The target is a glutaredoxin family protein from a Chloroflexota bacterium.

Target sequence: MSMKEVKIYSTPYCPWCKKTKKLLEDNGITYQDFDVAADRTAREEMISKAGQMAVPVIEIDGDFAIGYDEGWLTQKRGL

Starting antibody, heavy chain variable domain (HC) and light chain variable domain (LC): VH: QVQLVQSGAEVKKPGASVKVSCKASGYTFTKYATSWVRQAPGQGLEWMGVIIPDDLAFYAQKLQGRVTMTTDTSTSTAYMELRSLRSDDTAVYYCARDRDHTLDVWGQGTTVTVSS VL: DIQMTQSPSSLSASVGDRVTITCRASEDIDNYLSWYQQKPGKAPKLLIYAASKLHTGVPSRFSGSGSGTDFTLTISSLQPEDFATYYCQQSLSPWTFGQGTKLEIK

Structure prediction before any mutation:
Amino acid sequence: MSMKEVKIYSTPYCPWCKKTKKLLEDNGITYQDFDVAADRTAREEMISKAGQMAVPVIEIDGDFAIGYDEGWLTQKRGL
Amino acid sequence: QVQLVQSGAEVKKPGASVKVSCKASGYTFTKYATSWVRQAPGQGLEWMGVIIPDDLAFYAQKLQGRVTMTTDTSTSTAYMELRSLRSDDTAVYYCARDRDHTLDVWGQGTTVTVSS
Amino acid sequence: DIQMTQSPSSLSASVGDRVTITCRASEDIDNYLSWYQQKPGKAPKLLIYAASKLHTGVPSRFSGSGSGTDFTLTISSLQPEDFATYYCQQSLSPWTFGQGTKLEIK
Repeated sequence: MSMKEVKIYSTPYCPWCKKTKKLLEDNGITYQDFDVAADRTAREEMISKAGQMAVPVIEIDGDFAIGYDEGWLTQKRGL
Repeated sequence: QVQLVQSGAEVKKPGASVKVSCKASGYTFTKYATSWVRQAPGQGLEWMGVIIPDDLAFYAQKLQGRVTMTTDTSTSTAYMELRSLRSDDTAVYYCARDRDHTLDVWGQGTTVTVSS
Repeated sequence: DIQMTQSPSSLSASVGDRVTITCRASEDIDNYLSWYQQKPGKAPKLLIYAASKLHTGVPSRFSGSGSGTDFTLTISSLQPEDFATYYCQQSLSPWTFGQGTKLEIK
């Protein structure tokens, strides 16, 4: 089972999204980036799964963080 | 109790720069973004850019190269500097707490007048 | 960029009237829309976010509706303190505002 399935829902003008991506990249974590401003399907998927519209939303193996949360991401690093 | 207090009005000549301050109180400054919005006389609102406390900022494309936004977390203060001023930069400049792209708390505004 | 067009540009109404202001987006923005009130000489204040959610402390006579491209702000019973200019703002990317609607009260 892959433990590397990291998804981030973001927009281009989101400083917290950029900070989150940098944290993932600095820790060698690969991720799929979904631009919810440009991709309506991804936007609706984020709202459906996370129950809210704000970015960033980070999903790792079915668990979600809403907003920048370094502690949560650090706990998940052993993925 | 959440409050943003901006620096006072400025009168500038074309070609000069202006730096407006925005002091936050009543909330954890480092947990929120700050946006800057301006309003020319008799005109609507224009978004200028957004910053978080790590000085990670995005600027409106129209203003790229002329604007710099910074923060000082020790004083819970955001700053906006606009350079190479022109007469069409005359406006009231607002800072606002940016919560999920919604501007829920606004400063009182800073009038910047650019005249020759 | 996503253009936001408000209607009407201005209107006059009496205390107690029901007032409707509309906002149209040039593209589908789902419910990424906010409404602001601005009184002369004052900063804007947030009224409505996510198209229909009332911001804390805003009187219940204000309501918002719509999704996609067409949005409405309604004041169910106009009060004297509601004299102001109202702006819509799309919050999808990048942020843009409507040109404003000036509400004048007799």

Every structure and every binding outcome described here is computed; none has been measured in a lab.

The first design makes four edits, with residues counted straight along each chain: HC Asp100Val in CDR-H3, LC Asn31Leu in CDR-L1, and LC Leu92Trp and LC Ser93Gly in CDR-L3. The effect of this set on binding is predicted to be strongly negative, so the starting antibody remains the current lead. There, HC Asp100 touches the target's Ala54, LC Asn31 sits against Met53, LC Leu92 rests on Ala37 and Arg43, and LC Ser93 makes only faint contact. With the edits, the model finds no placement it trusts, so there are no new contacts to read. Four simultaneous changes leave the culprit open.

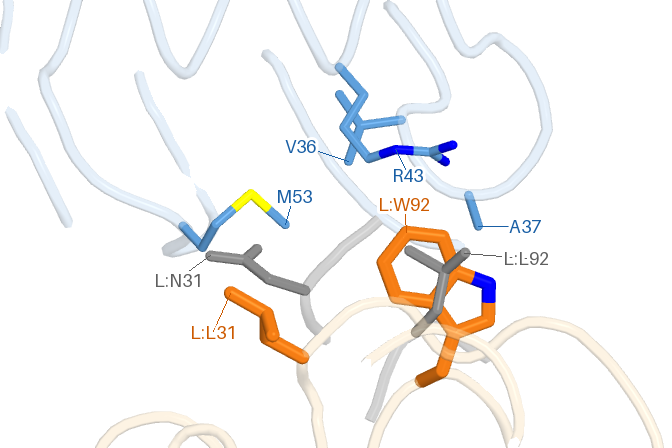
LC Leu92Trp and Asn31Leu, with the old side chains in gray, the new ones in orange and the target's Val36, Ala37, Arg43 and Met53 in blue. Throughout, dashed lines are the polar contacts of just the one model drawn; a bond that most other predictions lack is treated as absent in the text.

Next comes a single edit in CDR-H3, HC His101Phe. Assuming the binder acquires it, the complex with the target is predicted to be about as stable as before, and the current lead does not change. His101 only grazes the target's Thr11 and Val55, while Phe101 lies against Cys14 and Val55. An aromatic, greasy side chain plausibly suits these neighbors, but the extra contact brings no clear predicted gain by itself.

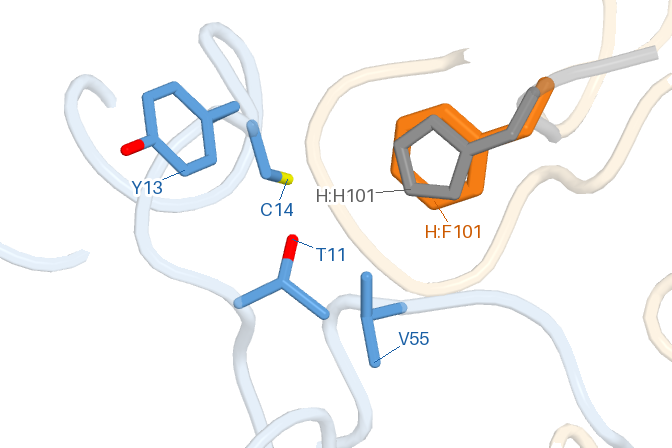
HC His101Phe beside the target's Thr11, Tyr13, Cys14 and Val55.

The third design combines HC Ala33Leu in CDR-H1, HC Asp54Leu in CDR-H2 and LC Asn31Lys in CDR-L1. What these edits do to binding, by prediction, is weaken it greatly; the lead stays put. In the lead, HC Asp54 forms a salt bridge with the target's Lys19, HC Ala33 lightly touches Trp16, and LC Asn31 meets Met53. The variant has no reliable modelled pose. Leucine cannot pair with a lysine's charge, which may be part of the problem, though the other two edits could also contribute.

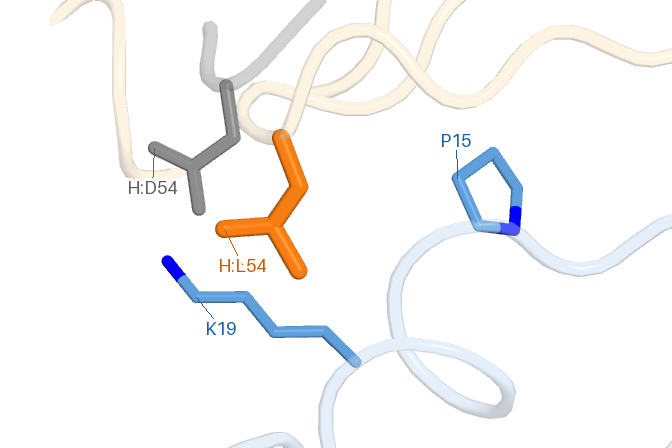
HC Asp54Leu, with the variant laid onto the earlier design's pose, near the target's Pro15 and Lys19.

LC Leu92Trp now returns alone. The effect of LC Leu92Trp on binding is predicted to be strongly negative, and the current lead is kept. Leu92 normally nestles against the target's Ala37 and Arg43; with tryptophan, the model no longer places the complex with confidence. Because nothing else changes, this loss does belong to the one edit. The likely reason is size: tryptophan is much bulkier than leucine.

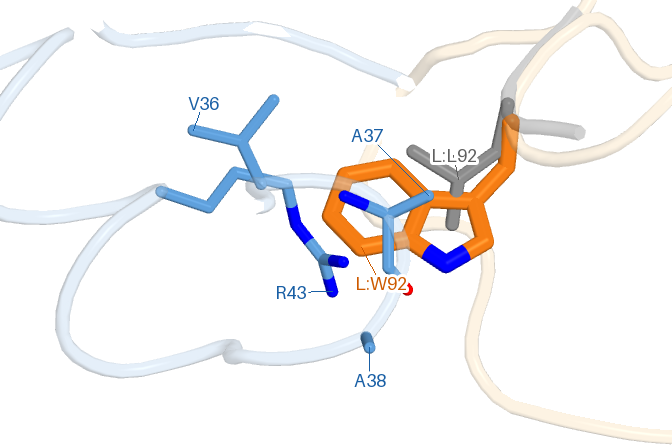
LC Leu92Trp, with the variant laid onto the earlier design's pose, near the target's Val36, Ala37, Ala38 and Arg43.

The fifth design carries HC Ile52Tyr and HC Phe58Leu in CDR-H2, with LC Asp30Asn and LC Tyr32Phe in CDR-L1. Assuming the binder acquires all four, the complex is predicted to be far less stable, and the lead is unchanged. Before the edits, HC Ile52 covers the target's Pro15, Trp16 and Lys19, and HC Phe58 reaches Tyr13, Cys14, Pro15 and Lys18. LC Asp30 pairs with Arg43, and LC Tyr32 contacts Arg43 and Met53, with a hydrogen bond to Met53's backbone. No dependable pose follows the edits, and the old contacts alone cannot say which change matters most.

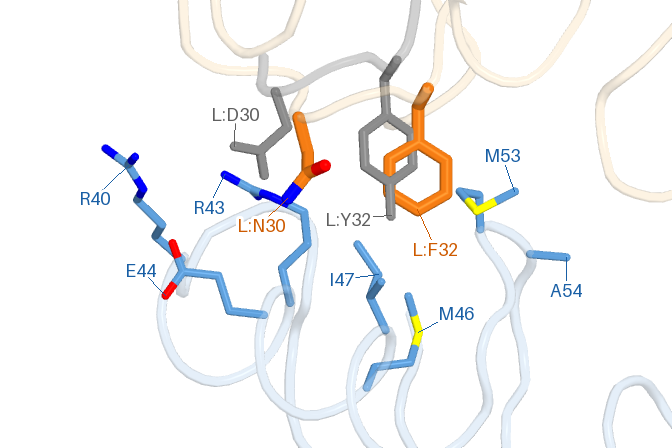
LC Tyr32Phe and Asp30Asn near the target's Arg40, Arg43, Glu44, Met46, Ile47, Met53 and Ala54.

Another set of four follows: HC Val50Trp and HC Ile52Tyr in CDR-H2, LC Asp28Gln in CDR-L1 and LC Ser93Lys in CDR-L3. What they do to binding is predicted to be a large weakening, so the lead holds. HC Val50 and Ile52 both rest on the target's Pro15, and LC Asp28 forms a salt bridge with Arg40. The edited complex has no pose worth interpreting. Two bulkier side chains around Pro15 may crowd the site, but the light-chain edits cannot be excluded as a cause.

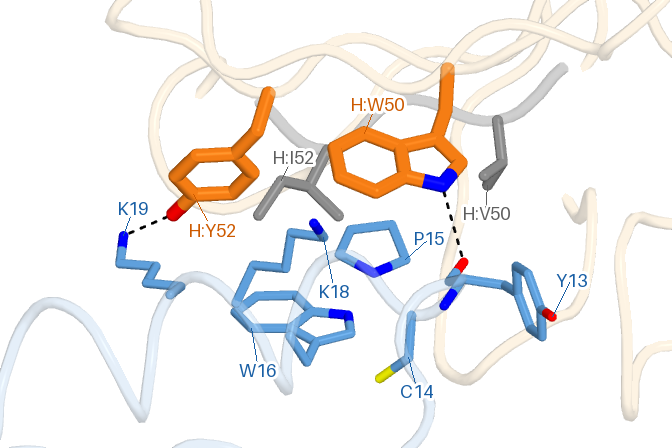
HC Val50Trp and Ile52Tyr near the target's Tyr13, Cys14, Pro15, Trp16, Lys18 and Lys19.

The seventh design stays in the heavy chain, with Ile52Glu, Phe58Leu and Asp100Ala. The effect of these edits on binding is predicted to be strongly negative, and the lead survives again. The model offers no credible new contacts. Glu52 might have been expected to welcome Lys19, but Ile52 also rests on the target's Pro15 and Trp16, where a charged side chain is probably a poor replacement for a greasy one. The two accompanying edits keep that from being certain.

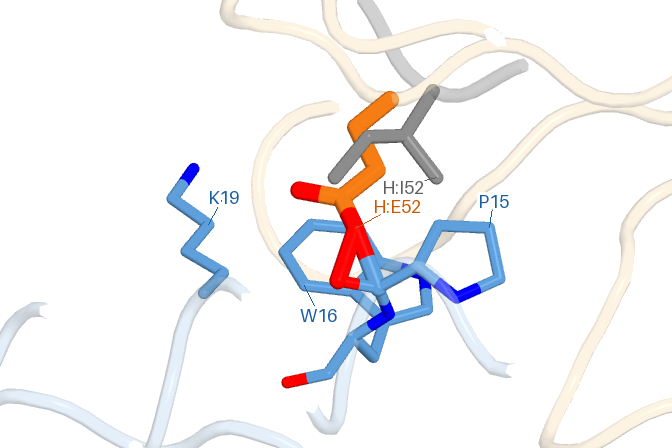
HC Ile52Glu near the target's Pro15, Trp16 and Lys19.

HC Leu56Thr in CDR-H2 is tried alone. Assuming the binder acquires it, the complex is predicted to be more stable, and this design becomes the current lead. Leu56 lies along the target's Lys18 and Lys19; Thr56 keeps Lys18, gives up Lys19 and gains Pro15. A smaller side chain perhaps settles more easily here. Since the edit stands alone, the predicted gain is its own.

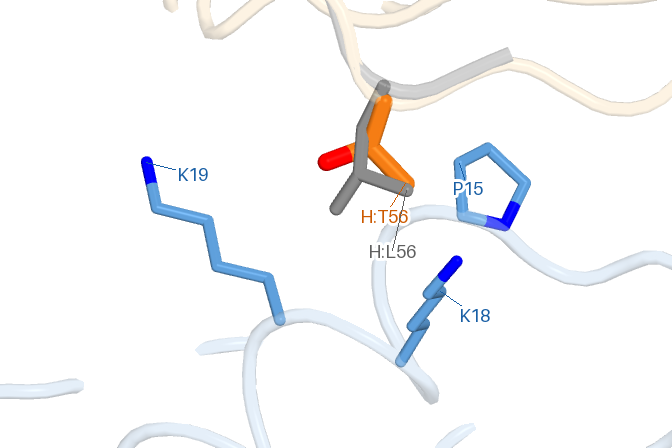
HC Leu56Thr near the target's Pro15, Lys18 and Lys19.

On the Thr56 background come HC Asp54Thr, LC Leu92Asn and LC Ser93Ile. What this trio does to binding is weaken it greatly, according to the prediction, so the Thr56 design stays in the lead. Confidence in the pose disappears. Thr54 has no charge to offer the target's Lys19, and Asn92 swaps a greasy side chain for a polar one beside Ala37. Either could plausibly hurt, and the design cannot separate them.

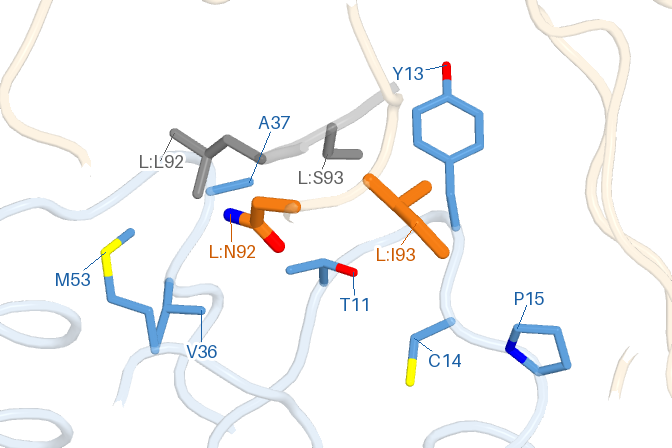
LC Ser93Ile and Leu92Asn near the target's Thr11, Tyr13, Cys14, Pro15, Val36, Ala37 and Met53.

The tenth design has HC Asp54Gly, Thr56Asp and Asp100Glu, plus LC Tyr32Glu. The effect of these edits on binding is predicted to be negative, and the lead is retained. This time the contacts are readable. Gly54 loses the target's Lys19, Asp56 only skims Pro15, Lys18 and Lys19, and Glu100 shifts from Ala54 to a faint touch on Gln52. LC Glu32 keeps Met53 but not Arg43, although LC Asp30 now rests on that arginine. The lost charge pairing at Lys19 is a reasonable suspect.

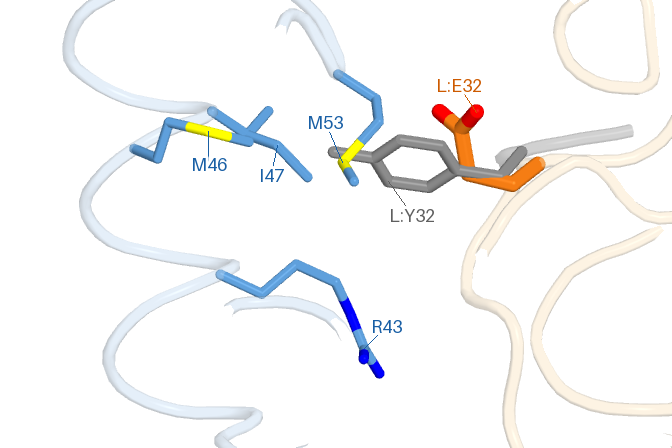
LC Tyr32Glu near the target's Arg43, Met46, Ile47 and Met53.

Next are HC Asp54Ala and HC Phe58Pro, with LC Tyr32Lys and LC Ser93Lys. Assuming the binder acquires them, the complex is predicted to be far less stable; the lead does not move. Ala54 and Pro58 have no lasting contact with the target, and neighboring HC Pro53 and Thr56 lose theirs too. LC Lys32 still holds Met53, including its backbone, and LC Lys93 reaches Tyr13. Most of the damage appears on the heavy-chain side, perhaps because proline gives up the broad greasy surface of Phe58.

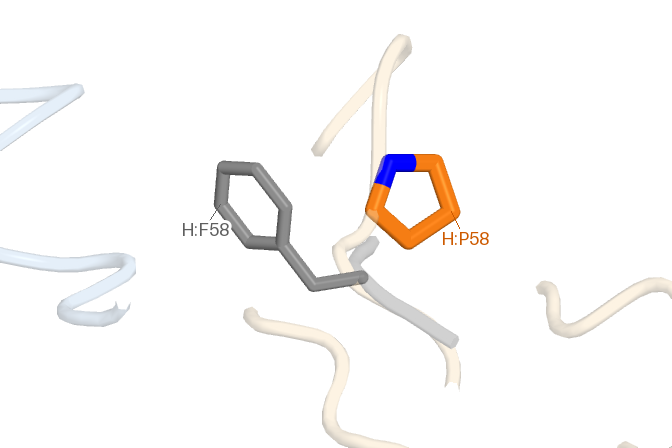
HC Phe58Pro, with the old binder laid onto the new pose and no target residue close enough to be drawn.

The twelfth design joins HC Phe58Ile and HC His101Phe with LC Pro94Glu in CDR-L3. What the three do to binding is strengthen it, by prediction, and the combination becomes the current lead. Ile58 keeps the target's Tyr13 and Pro15 with a smaller greasy side chain, Phe101 again meets Cys14 and Val55, and Glu94 stays on Tyr13. The backbone of HC Ala57 also gains a hydrogen bond to Lys18. Some contacts vanish elsewhere, including HC Asp100 on Ala54. Phe101 was roughly neutral alone, but the credit here remains shared.

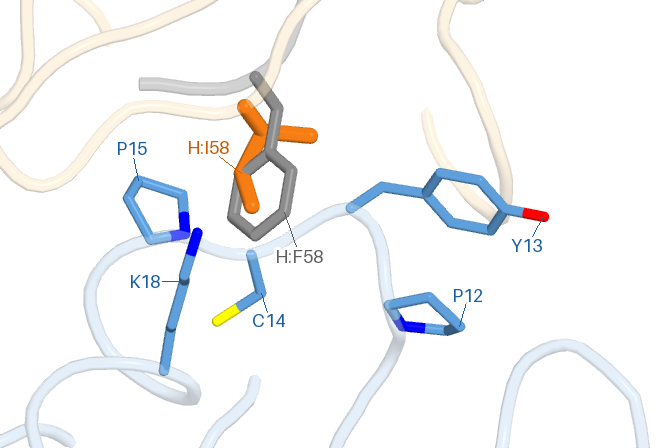
HC Phe58Ile near the target's Pro12, Tyr13, Cys14, Pro15 and Lys18.

From this new lead, the following design takes HC Phe101Asn, LC Asp30Phe, LC Asn31Ile and LC Leu92Asp. The effect of the set on binding is predicted to be negative, so the lead stays. Asn101 loses its hold on the target's Cys14 and Val55, possibly because it is polar where phenylalanine was greasy. LC Phe30 trades its salt bridge with Arg43 for added contact with Ile47 and Met53, Ile31 keeps Met53, and Asp92 keeps Ala37 but loses Arg43.

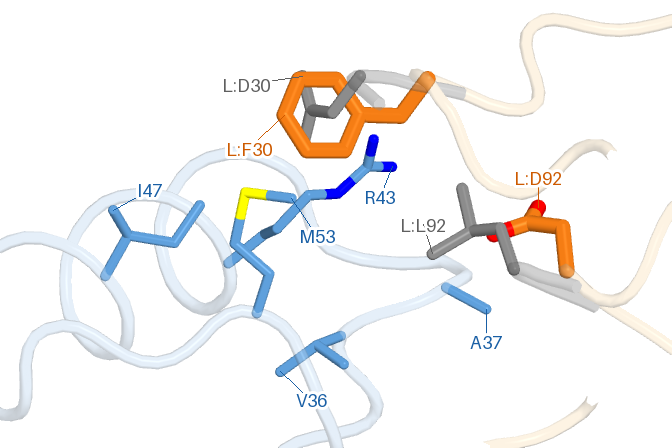
LC Leu92Asp and Asp30Phe near the target's Val36, Ala37, Arg43, Ile47 and Met53.

HC Asp100Phe is a lone edit in CDR-H3. Assuming the binder acquires it, the complex is predicted to be roughly as stable as before, and the lead is not replaced. Both Asp100 and Phe100 merely brush the target's Ala54, while neighboring Phe101 loses Cys14. This position seems to contribute little, which would fit the small effect.

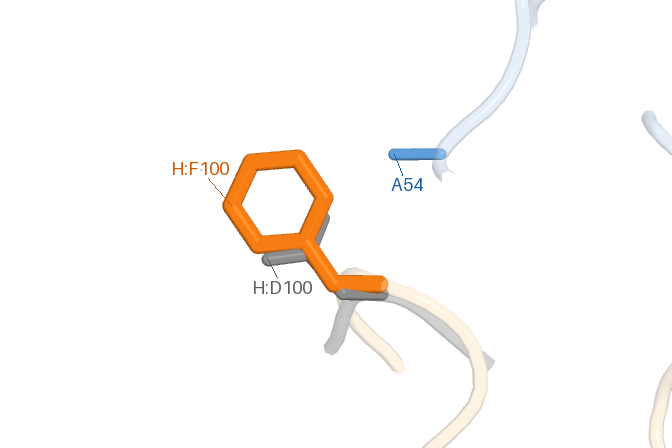
HC Asp100Phe near the target's Ala54.

Four edits come next: HC Asp54Tyr and Ala57Asp, with LC Asn31Asp and Leu92Trp. What they do to binding is predicted to be a large weakening, and the lead carries on. No trustworthy pose emerges. Trp92 was already predicted to be very harmful alone, so its bulk is a likely contributor. Tyr54 also removes the charge facing the target's Lys19, but its share is unknown.

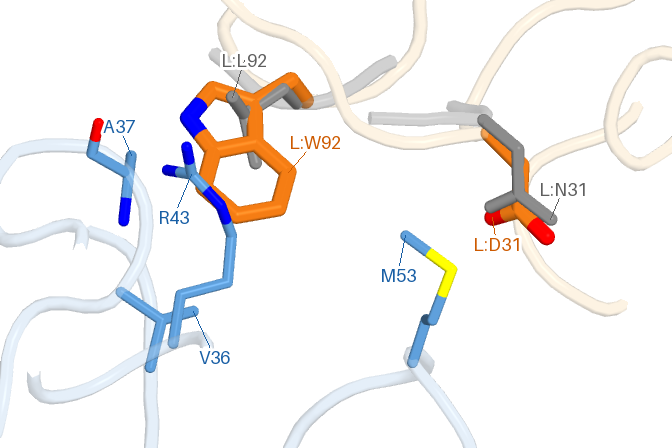
LC Leu92Trp and Asn31Asp, with the variant laid onto the earlier design's pose, near the target's Val36, Ala37, Arg43 and Met53.

The last design pairs HC Thr56Val and Ala57Glu with LC Asp30Ser and Tyr32Thr. The effect of these edits on binding is predicted to be positive, and this design takes the lead. Val56 touches the target's Pro15, Lys18 and Lys19, while residue 57 keeps its backbone hydrogen bond to Lys18. Ser30 replaces a salt bridge to Arg43 with a hydrogen bond, and Thr32 retains Met53 but drops Arg43. HC Asp55 takes over from Asp54 in pairing with Lys19. The gain cannot be assigned to one edit, though Val56 may benefit from being compact and greasy beside Pro15.

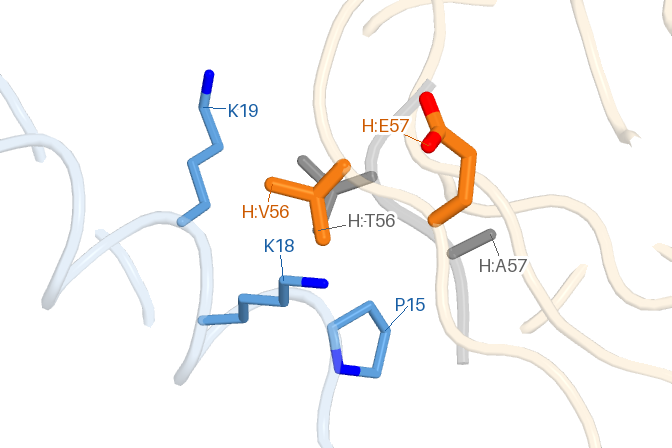
HC Thr56Val and Ala57Glu near the target's Pro15, Lys18 and Lys19.

That makes the last design the best overall, predicted to bind far better than the starting antibody.

Final antibody, HC and LC: VH: QVQLVQSGAEVKKPGASVKVSCKASGYTFTKYATSWVRQAPGQGLEWMGVIIPDDVEIYAQKLQGRVTMTTDTSTSTAYMELRSLRSDDTAVYYCARDRDFTLDVWGQGTTVTVSS VL: DIQMTQSPSSLSASVGDRVTITCRASEDISNTLSWYQQKPGKAPKLLIYAASKLHTGVPSRFSGSGSGTDFTLTISSLQPEDFATYYCQQSLSEWTFGQGTKLEIK

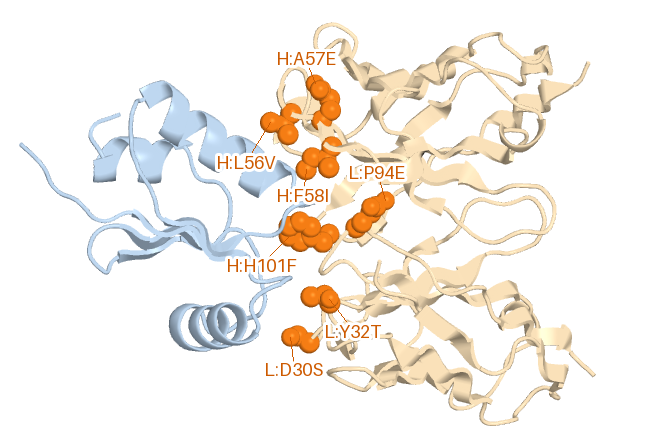
The whole final complex, with the target in pale blue, the binder in pale orange and the side chains that differ from the start as orange spheres.

What does this target want from a binder? The predictions favor a compact, greasy CDR-H2 against Pro15: HC Val50 and Ile52 remain from the start, and every design that replaces either one fares much worse, always alongside other edits. At HC 56, threonine helps alone and valine appears in a later gain, while aspartate appears in a loss. At HC 58, isoleucine belongs to a winning set, whereas leucine and proline appear only in losing ones; the contacts don't explain why leucine should differ so much from isoleucine.

Lys19 favors an acid nearby. Every replacement of HC Asp54 falls in a losing combination, although Asp55 makes the salt bridge in the final model. On the light chain, Asp28 pairs with the target's Arg40 and Arg43, and its one replacement, by glutamine, sits in a losing set. Leu92 is best left alone: tryptophan there is the clearest single mistake to avoid in these predictions, and asparagine and aspartate also appear in losing company.

Other positions are more forgiving or less certain. HC 101 accepts phenylalanine, while asparagine loses its contacts. LC 30 and 32 can apparently take small polar side chains, serine and threonine, and LC 94 can take glutamate, but each of these was seen only in a group. HC 100 seems to matter little, at least when phenylalanine replaces aspartate.